Reading the interface of a minibinder with a PadR family regulator

The binder covers a largely helical surface of a bacterial PadR family transcriptional regulator, where stretches near both ends of the target chain meet neighbouring loops. All structures and outcomes here come from computation, so real binding may differ.

Target: MNINKELVGASTGLLILKVLSHRPNYGYEIVKQVNEEADDFFTWQEGTIYPILRKLEKEGFLRSQWEDTSGNRRRKYYYITAKGREGIKEGVKEWKGFYRLILKTAEVPGV

Starting binder: MSEEERRREAIEEKLEVLSLFFKRFPGIPQERFERRIERVIEEMRRSGASEEEILEFLRDILREVAEMFRRFIEILESD

Here is the predicted structure of the unmutated complex.
């Protein structure tokens, strides 16, 4: 399986998949957890996260289901799929390759 | 090929790799970061910095970038 350029070009997609690999969740909590997982890289907003959630679902990395919660609130929960879990593995492999390139380039003497 | 030409090629190689990095971190304002690096290099040249000093500057940036990648990979692999 190959993560398309939109997922690779946007590290956000991998973070979303990672958050959902721990447990299913709904959009607001996904935004909160992605920001916690990103540590000091970025701060993410709902306006950035929701379009990526939709695309990940359309491409089969996620699925969603409306769920009733206590207090009559309905929330759309997202679940990582097997394709999504494989997408994390592929993303890690790709990022490790790029990390090795950068590290090699940083250590090459100027000559 | 002259030693000066080799140094210029090494600088261009490092800038190319940095460009690839910025494409993979969409939360970083790529255009602003790349222009800032270019401006620092221009200022270094105006101040008389050697091509070797410019190469060392770029190596330092690449090492910081590598560390950011390592931490991101760590996040993705953590439980």
């Amino acid at each position: 399986m190959n993560i398309n350029k939109e997922l690779v070009g946007a590290s956000t997609g991998l973070l979303i998949l990672k958050v959902l690999s721990h447990r299913p969740n709904y959009g607001y909590e996904i935004v909160k957890q992605v920001n916690e997982e990103a540590d000091d890289f970025f701060t993410w907003q709902e306006g950035t996260i929701y379009p990526i959630l939709r695309k990940l679902e359309k491409e089969g990395f996620l699925r969603s289901q409306w769920e009733d919660t206590s207090g009559n609130r309905r929330r759309k929960y997202y679940y990582i799929t097997a394709k999504g879990r494989e997408g994390i593995k592929e993303g890690v492999k790709e990022w490790k390759g790029f990390y090795r390139l950068i590290l090699k380039t940083a250590e090459v003497p100027g000559v | 090929m002259s030693e000066e030409e080799r140094r210029r090629e090494a600088i261009e190689e490092k800038l190319e790799v940095l460009s690839l990095f910025f494409k993979r971190f969409p939360g970083i304002p790529q255009e602003r970061f790349e222009r800032r690096i270019e401006r620092v290099i221009e200022e270094m040249r105006r101040s008389g910095a050697s091509e070797e000093e410019i190469l060392e500057f770029l190596r330092d940036i690449l090492r910081e970038v590598a560390e950011m990648f390592r931490r991101f990979i760590e996040i993705l692999e953590s439980d």

The 79-residue binder faces the target mainly with its first and third helices. Each candidate is compared with the working design, the highest-ranked version up to that point. Edited positions always belong to the binder.

What follows from R to D at position 24, V to I at position 65 and I to V at position 75? R24 forms a salt bridge with target E94 and lies against W95 and F98, while V65 meets target I102 and I75 meets target E37.

Prediction: Computed binding holds level, and the edits are set aside. D24 only grazes target I3 and N4, while I65 and V75 keep their partners. The salt bridge seems dispensable, unless other changes offset its loss.

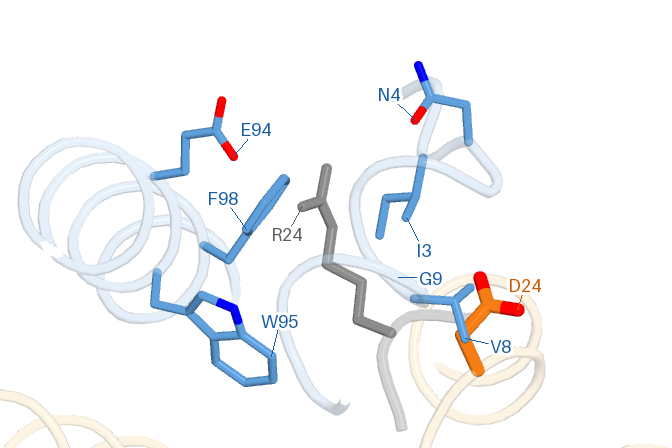
R to D at position 24 near target E94, W95 and F98, with the old side chain gray, the new one orange and target residues blue. In every panel, a dashed line is a polar contact in that particular model; the text follows the consensus of the predictions, so the two can differ.

How does the binder fare with F to L at position 25 and D to N at position 79? F25, in a loop, touches target F41, F42 and W95; the terminal D79 skims target K18 and H22.

Prediction: The rank is essentially unchanged, so the working design stays. L25 retains only target W95, and N79 remains peripheral. A ring at position 25 appears optional.

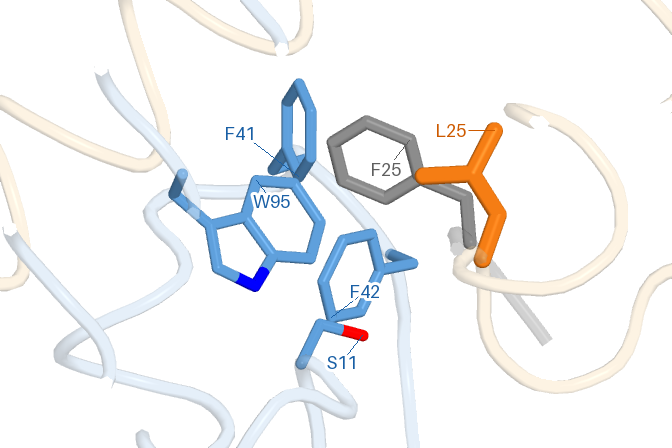
F to L at position 25, with target F41, F42 and W95.

What about F to R at position 72, I to Q at position 75 and E to Q at position 77, all in the third helix? F72 nestles among target S11, L14, L15, F41 and W95. I75 touches target E37, and E77 meets target V92 and pairs with K96.

Prediction: This candidate ranks lower. R72 contacts target L15, F42 and W95, Q75 hydrogen-bonds to the target's E37 backbone, and Q77 loses the salt bridge. A charge in a hydrophobic pocket is a plausible cost, though the edits cannot be separated.

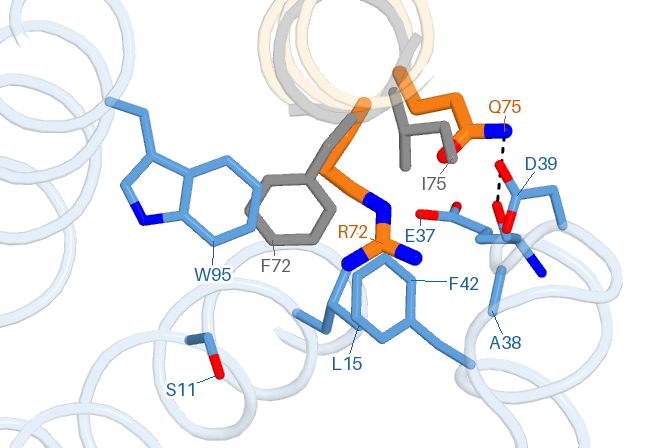
F to R at position 72 and I to Q at position 75, near target L15, E37 and W95.

Where do I to Y at position 73 and I to Q at position 75 lead? I73 rests on target W95, K96 and Y99, and I75 on target E37.

Prediction: Computed binding goes down. Y73 keeps the same neighbours, and position 75 trades target E37 for a backbone hydrogen bond to K18. Binder L20 and R24 lose target F98 and W95, respectively, so the edits may disturb the first helix's seating.

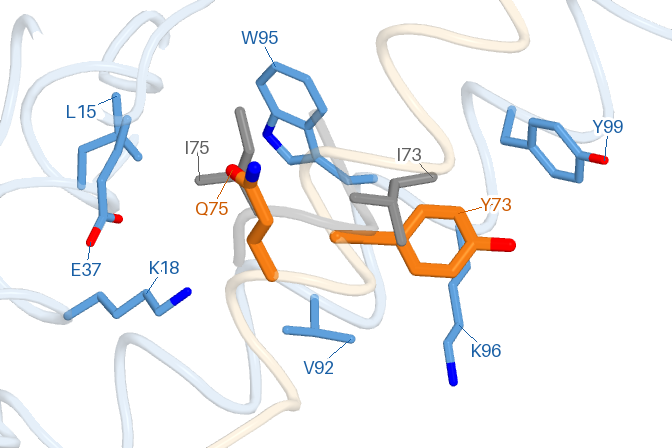
I to Y at position 73 and I to Q at position 75, near target K18, E37, W95 and Y99.

What happens with M to I at position 68, I to Y at position 73 and L to W at position 76? M68 touches target F41, and I73 target W95, K96 and Y99. L76 sits against target L14 and V92, its backbone bonded to K18.

Prediction: The result is a predicted loss, and the binder shifts. I68 adds target L7 and W76 reaches target W95, but Y73 keeps only target K96, and binder A66 leaves target Y99 and L103. The larger rings may displace the third helix.

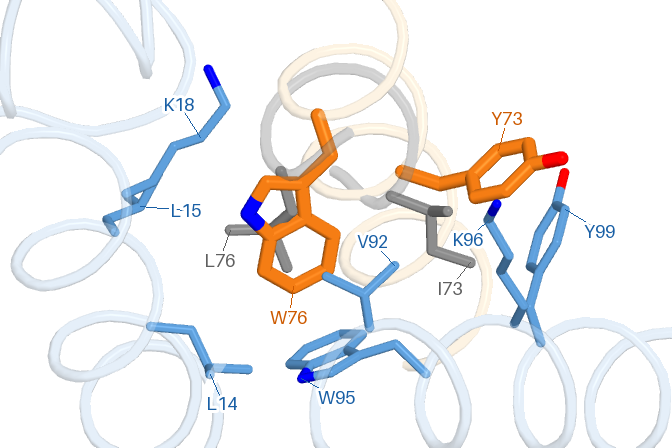
L to W at position 76 and I to Y at position 73, near target L14, V92, W95 and K96.

How do F to L at position 25 and F to Y at position 72 compare? Both original rings touch target F41 and W95, with F25 also on F42 and F72 on S11, L14 and L15.

Prediction: The pair is predicted to diminish binding. L25 moves to target A10, while Y72 gains target V8 and F42 but loses L14 and F41. Since L25 was tolerated earlier, the likelier culprit is the tyrosine, whose hydroxyl may suit this pocket poorly.

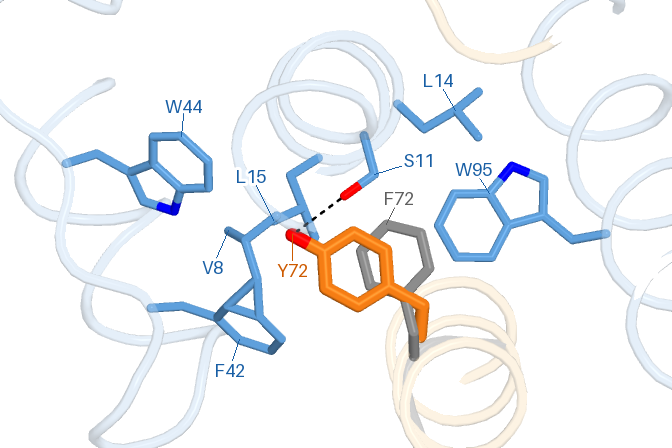
F to Y at position 72, among target S11, L14, L15 and W95.

What comes of R to K at position 70 and D to Q at position 79? R70 leans on target Y99, and D79 brushes target K18 and H22.

Prediction: Computed binding goes up, and both edits enter the working design. Their contacts stay alike. Binder K14 gains a hydrogen bond to the target's T105 backbone, but that also appeared in unsuccessful candidates, so the contacts leave this result unexplained.

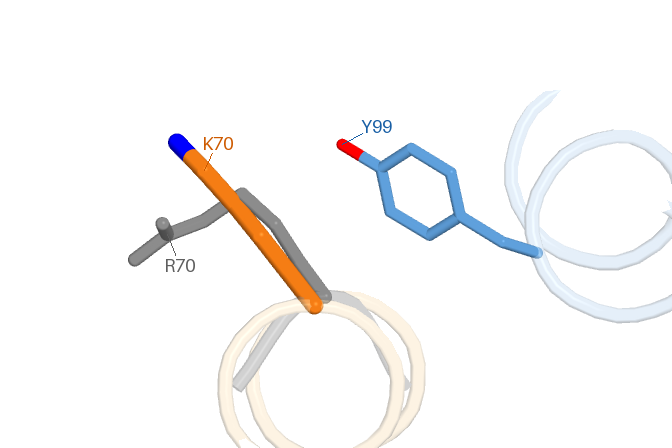
R to K at position 70, beside target Y99.

What is the effect of R to Y at position 7, E to R at position 13 and F to A at position 69? In the first helix, R7 has no lasting partner and E13 grazes target T105. F69 lies against target W95, F98 and Y99.

Prediction: The trio brings a predicted gain and is carried forward. Y7 reaches target V111, R13 skims target L101 and T105, and A69 keeps target W95 and Y99. Binder F21 now meets target W95, perhaps because alanine leaves room, though no single edit can claim the credit.

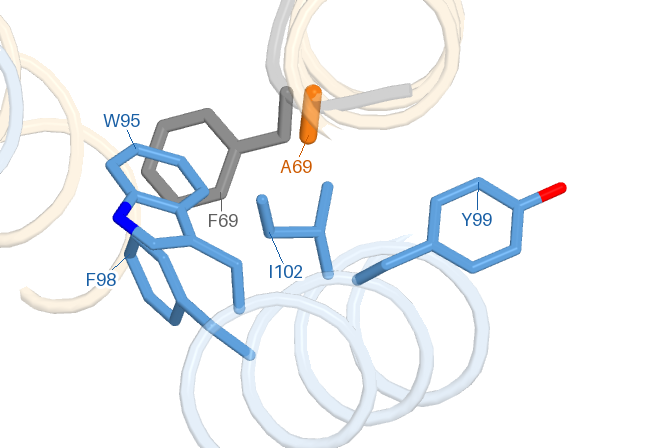
F to A at position 69, facing target W95, F98 and Y99.

What if the edits are R to Q at position 24 and L to Q at position 62? R24 now hydrogen-bonds through its backbone to target S11 and covers W95 and F98. L62 sits against target I102, T105 and A106.

Prediction: The candidate ranks far lower. Q24 loses target F98, and although Q62 hydrogen-bonds to target T105 and the I102 backbone, binder V65 loses target I102. Position 24 tolerated aspartate earlier, so burying a polar amide at position 62 is the more probable cause.

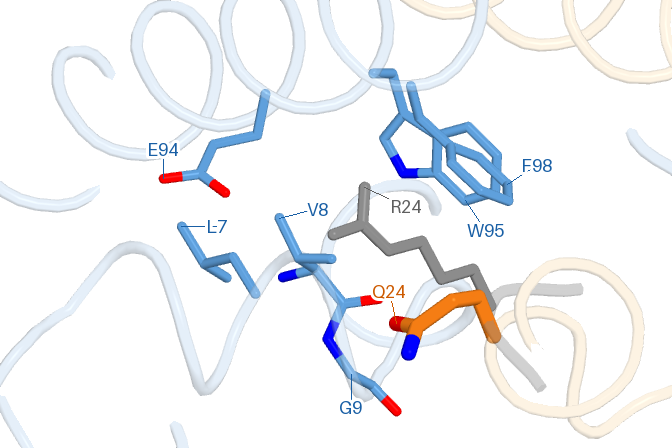
R to Q at position 24, near target W95 and F98.

How does the complex respond to F to Y at position 25 and F to M at position 72? F25 currently touches target S11, F41 and W95, and F72 target S11, L14, L15 and W95.

Prediction: Computed binding hardly moves, and neither edit is kept. Y25 retains only target S11, while M72 holds target S11, L15 and W95. Flexible, nonpolar methionine seems an adequate substitute in this pocket.

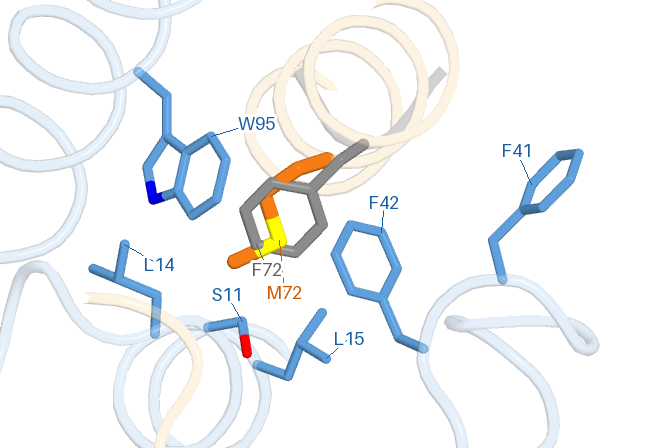
F to M at position 72, among target S11, L14, L15 and W95.

What results from E to M at position 16, V to H at position 17 and A to M at position 66? E16 has no consistent partner. V17 fits against target L101, I102 and T105, and A66 against target Y99, I102 and L103.

Prediction: These edits are predicted to destabilize the complex severely. M16 stays unengaged, H17 loses target L101 but hydrogen-bonds to T105, and M66 keeps its neighbours. Binder L62 and V65 both lose contacts, suggesting that bulk at position 17 or 66 pries the surfaces apart.

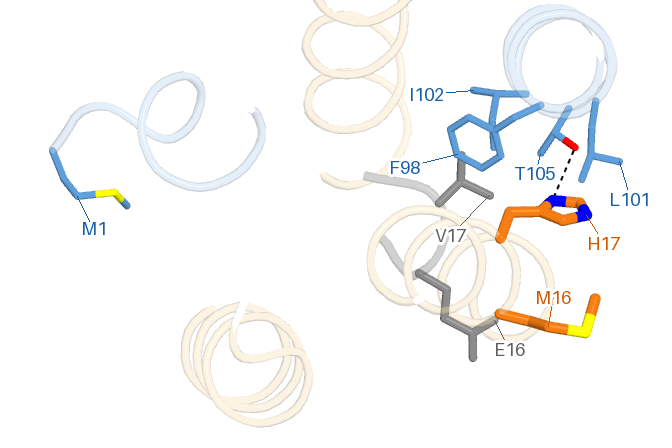
V to H at position 17 and E to M at position 16, near target L101, I102 and T105.

What do E to R at position 52 and E to L at position 56 do? Neither glutamate, both in the third helix, contacts the target consistently.

Prediction: They are predicted to boost binding and join the working design. L56 lies against target V108, R52 brushes target G110 and V111, and binder K14 gains hydrogen bonds to the target's A106 and E107 backbone. Added nonpolar contact may steady the target's tail, and removing acids near target E107 could also help.

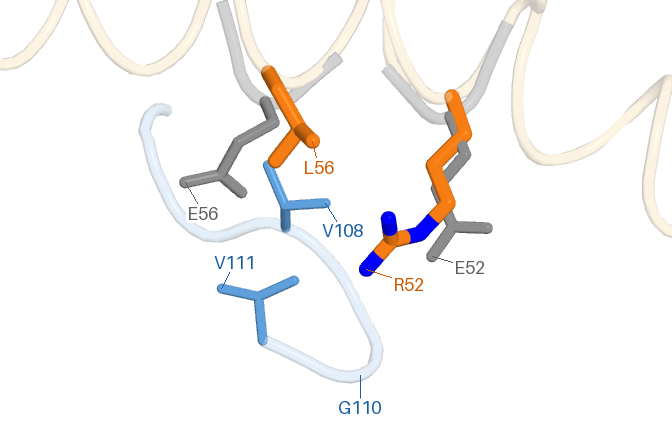
E to L at position 56 and E to R at position 52, beside target V108, G110 and V111.

What is expected from A to K at position 69 and I to V at position 73? Both original residues touch target W95 and Y99, and I73 also meets target K96.

Prediction: Computed binding drops sharply. Both positions lose target Y99, and binder R24 leaves target W95 and F98. Lysine probably brings an unwelcome charge among the aromatic rings, while the shorter valine may leave a gap.

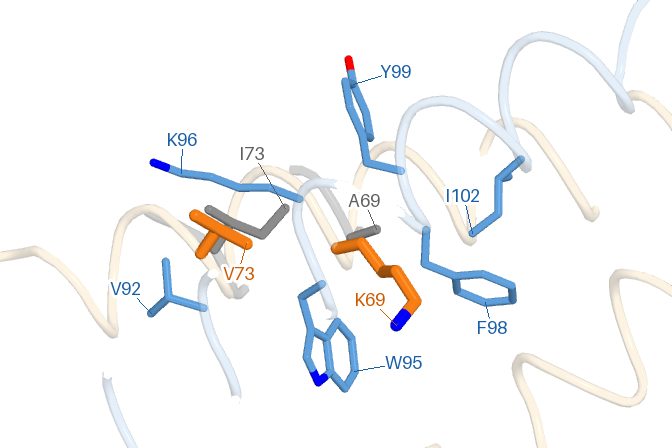
I to V at position 73 and A to K at position 69, near target W95, K96 and Y99.

How do P to Y at position 26 and K to I at position 70 turn out? P26, in the loop, touches target S11, T12 and W44; K70 rests on target Y99.

Prediction: The candidate ranks about level and is not adopted. Y26 merely grazes target F41, while I70 keeps target Y99. Position 70 seems not to need a charge.

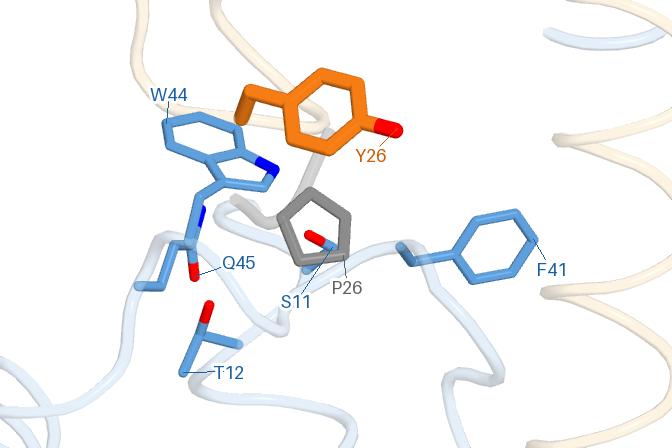
P to Y at position 26, near target S11, T12, F41 and W44.

And P to T at position 26 with L to W at position 76? P26 meets target S11, T12 and W44, while L76 contacts target L14, V92 and, through its backbone, K18.

Prediction: A predicted loss follows. T26 moves to target E6. W76 adds target S11, L15 and W95 but loses the K18 bond, and binder V17 and L20 lose target I102 and F98, respectively. Both candidates containing W76 rank lower, hinting that it overfills the site.

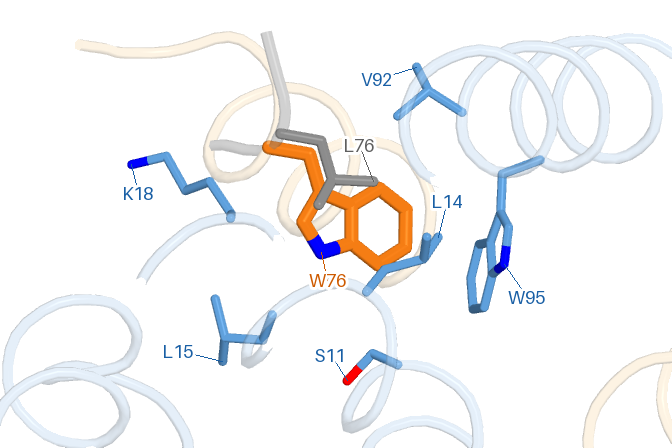
L to W at position 76, among target L14, K18, V92 and W95.

What follows from A to W at position 66, A to G at position 69 and F to L at position 72? A66 faces target Y99, I102 and L103, A69 target W95 and Y99, and F72 target S11, L14, L15 and W95.

Prediction: The predicted loss is large, and the binder repositions. W66 keeps its neighbours, G69 hardly reaches its own, and L72 loses target L14. Tryptophan may act as a wedge, and glycine may weaken the helix.

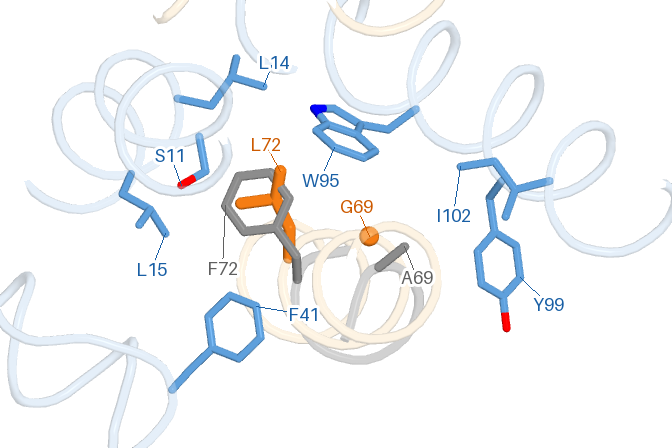
F to L at position 72 and A to G at position 69, near target L14, W95 and Y99.

Where do F to I at position 21 and K to Y at position 70 leave the binder? F21, in the first helix, contacts target W95 and F98, and K70 target Y99.

Prediction: This candidate ranks lower. Y70 keeps target Y99, but I21 exchanges both aromatic partners for target I102, and binder L20 loses target F98. As position 70 has accepted varied residues, the missing ring at position 21 is the likelier cause.

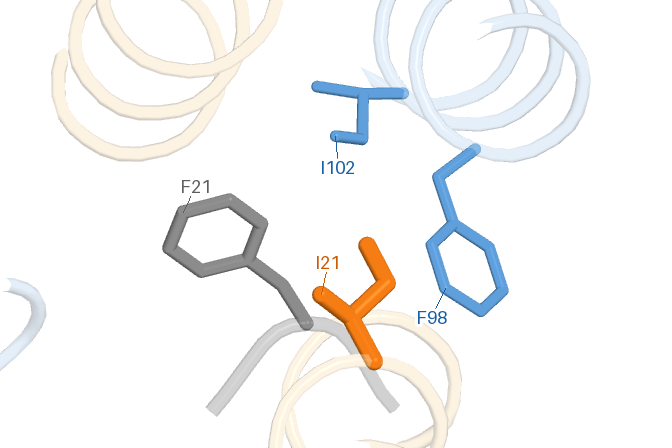
F to I at position 21 near target F98 and I102, with the old binder overlaid on the new pose.

The best design overall carries Y7, R13, R52, L56, A69, K70 and Q79. It ranks far higher than the starting binder, with a confidently predicted interface.

Final binder: MSEEERYREAIERKLEVLSLFFKRFPGIPQERFERRIERVIEEMRRSGASEREILLFLRDILREVAEMAKRFIEILESQ

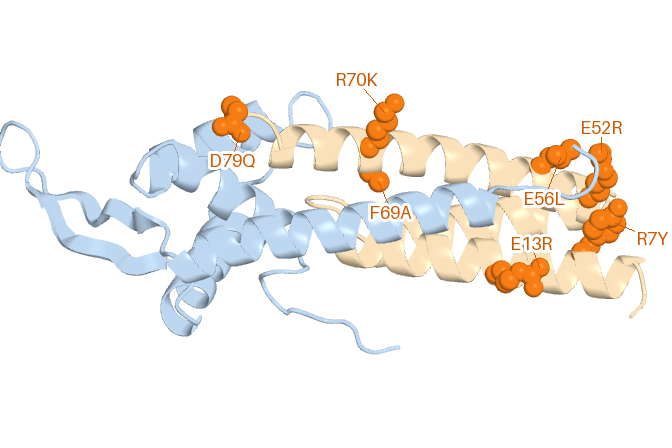
The final complex, with the target pale blue, the binder pale orange and side chains that differ from the start as orange spheres.

The predictions favor a close, nonpolar fit along the target helix from W95 to A106, although grouped edits make each position's role an inference. Binder F21 supplies a ring against target W95 and F98, while V17, L62 and I73 provide aliphatic cover and alanines at 66 and 69 leave room. The pocket around target L14, L15 and W95 suits phenylalanine, or perhaps methionine, at binder position 72, with leucine at 76. At the target's tail, the favored arrangement has binder L56 against V108 and binder K14 bonding to the backbone.

Binder positions 24, 25, 26 and 70 appear more forgiving. The predictions argue against bulk at 17, 66 and 76, tyrosine at 73, and polar or charged side chains at 62, 69 and 72, even where these add hydrogen bonds or new contacts.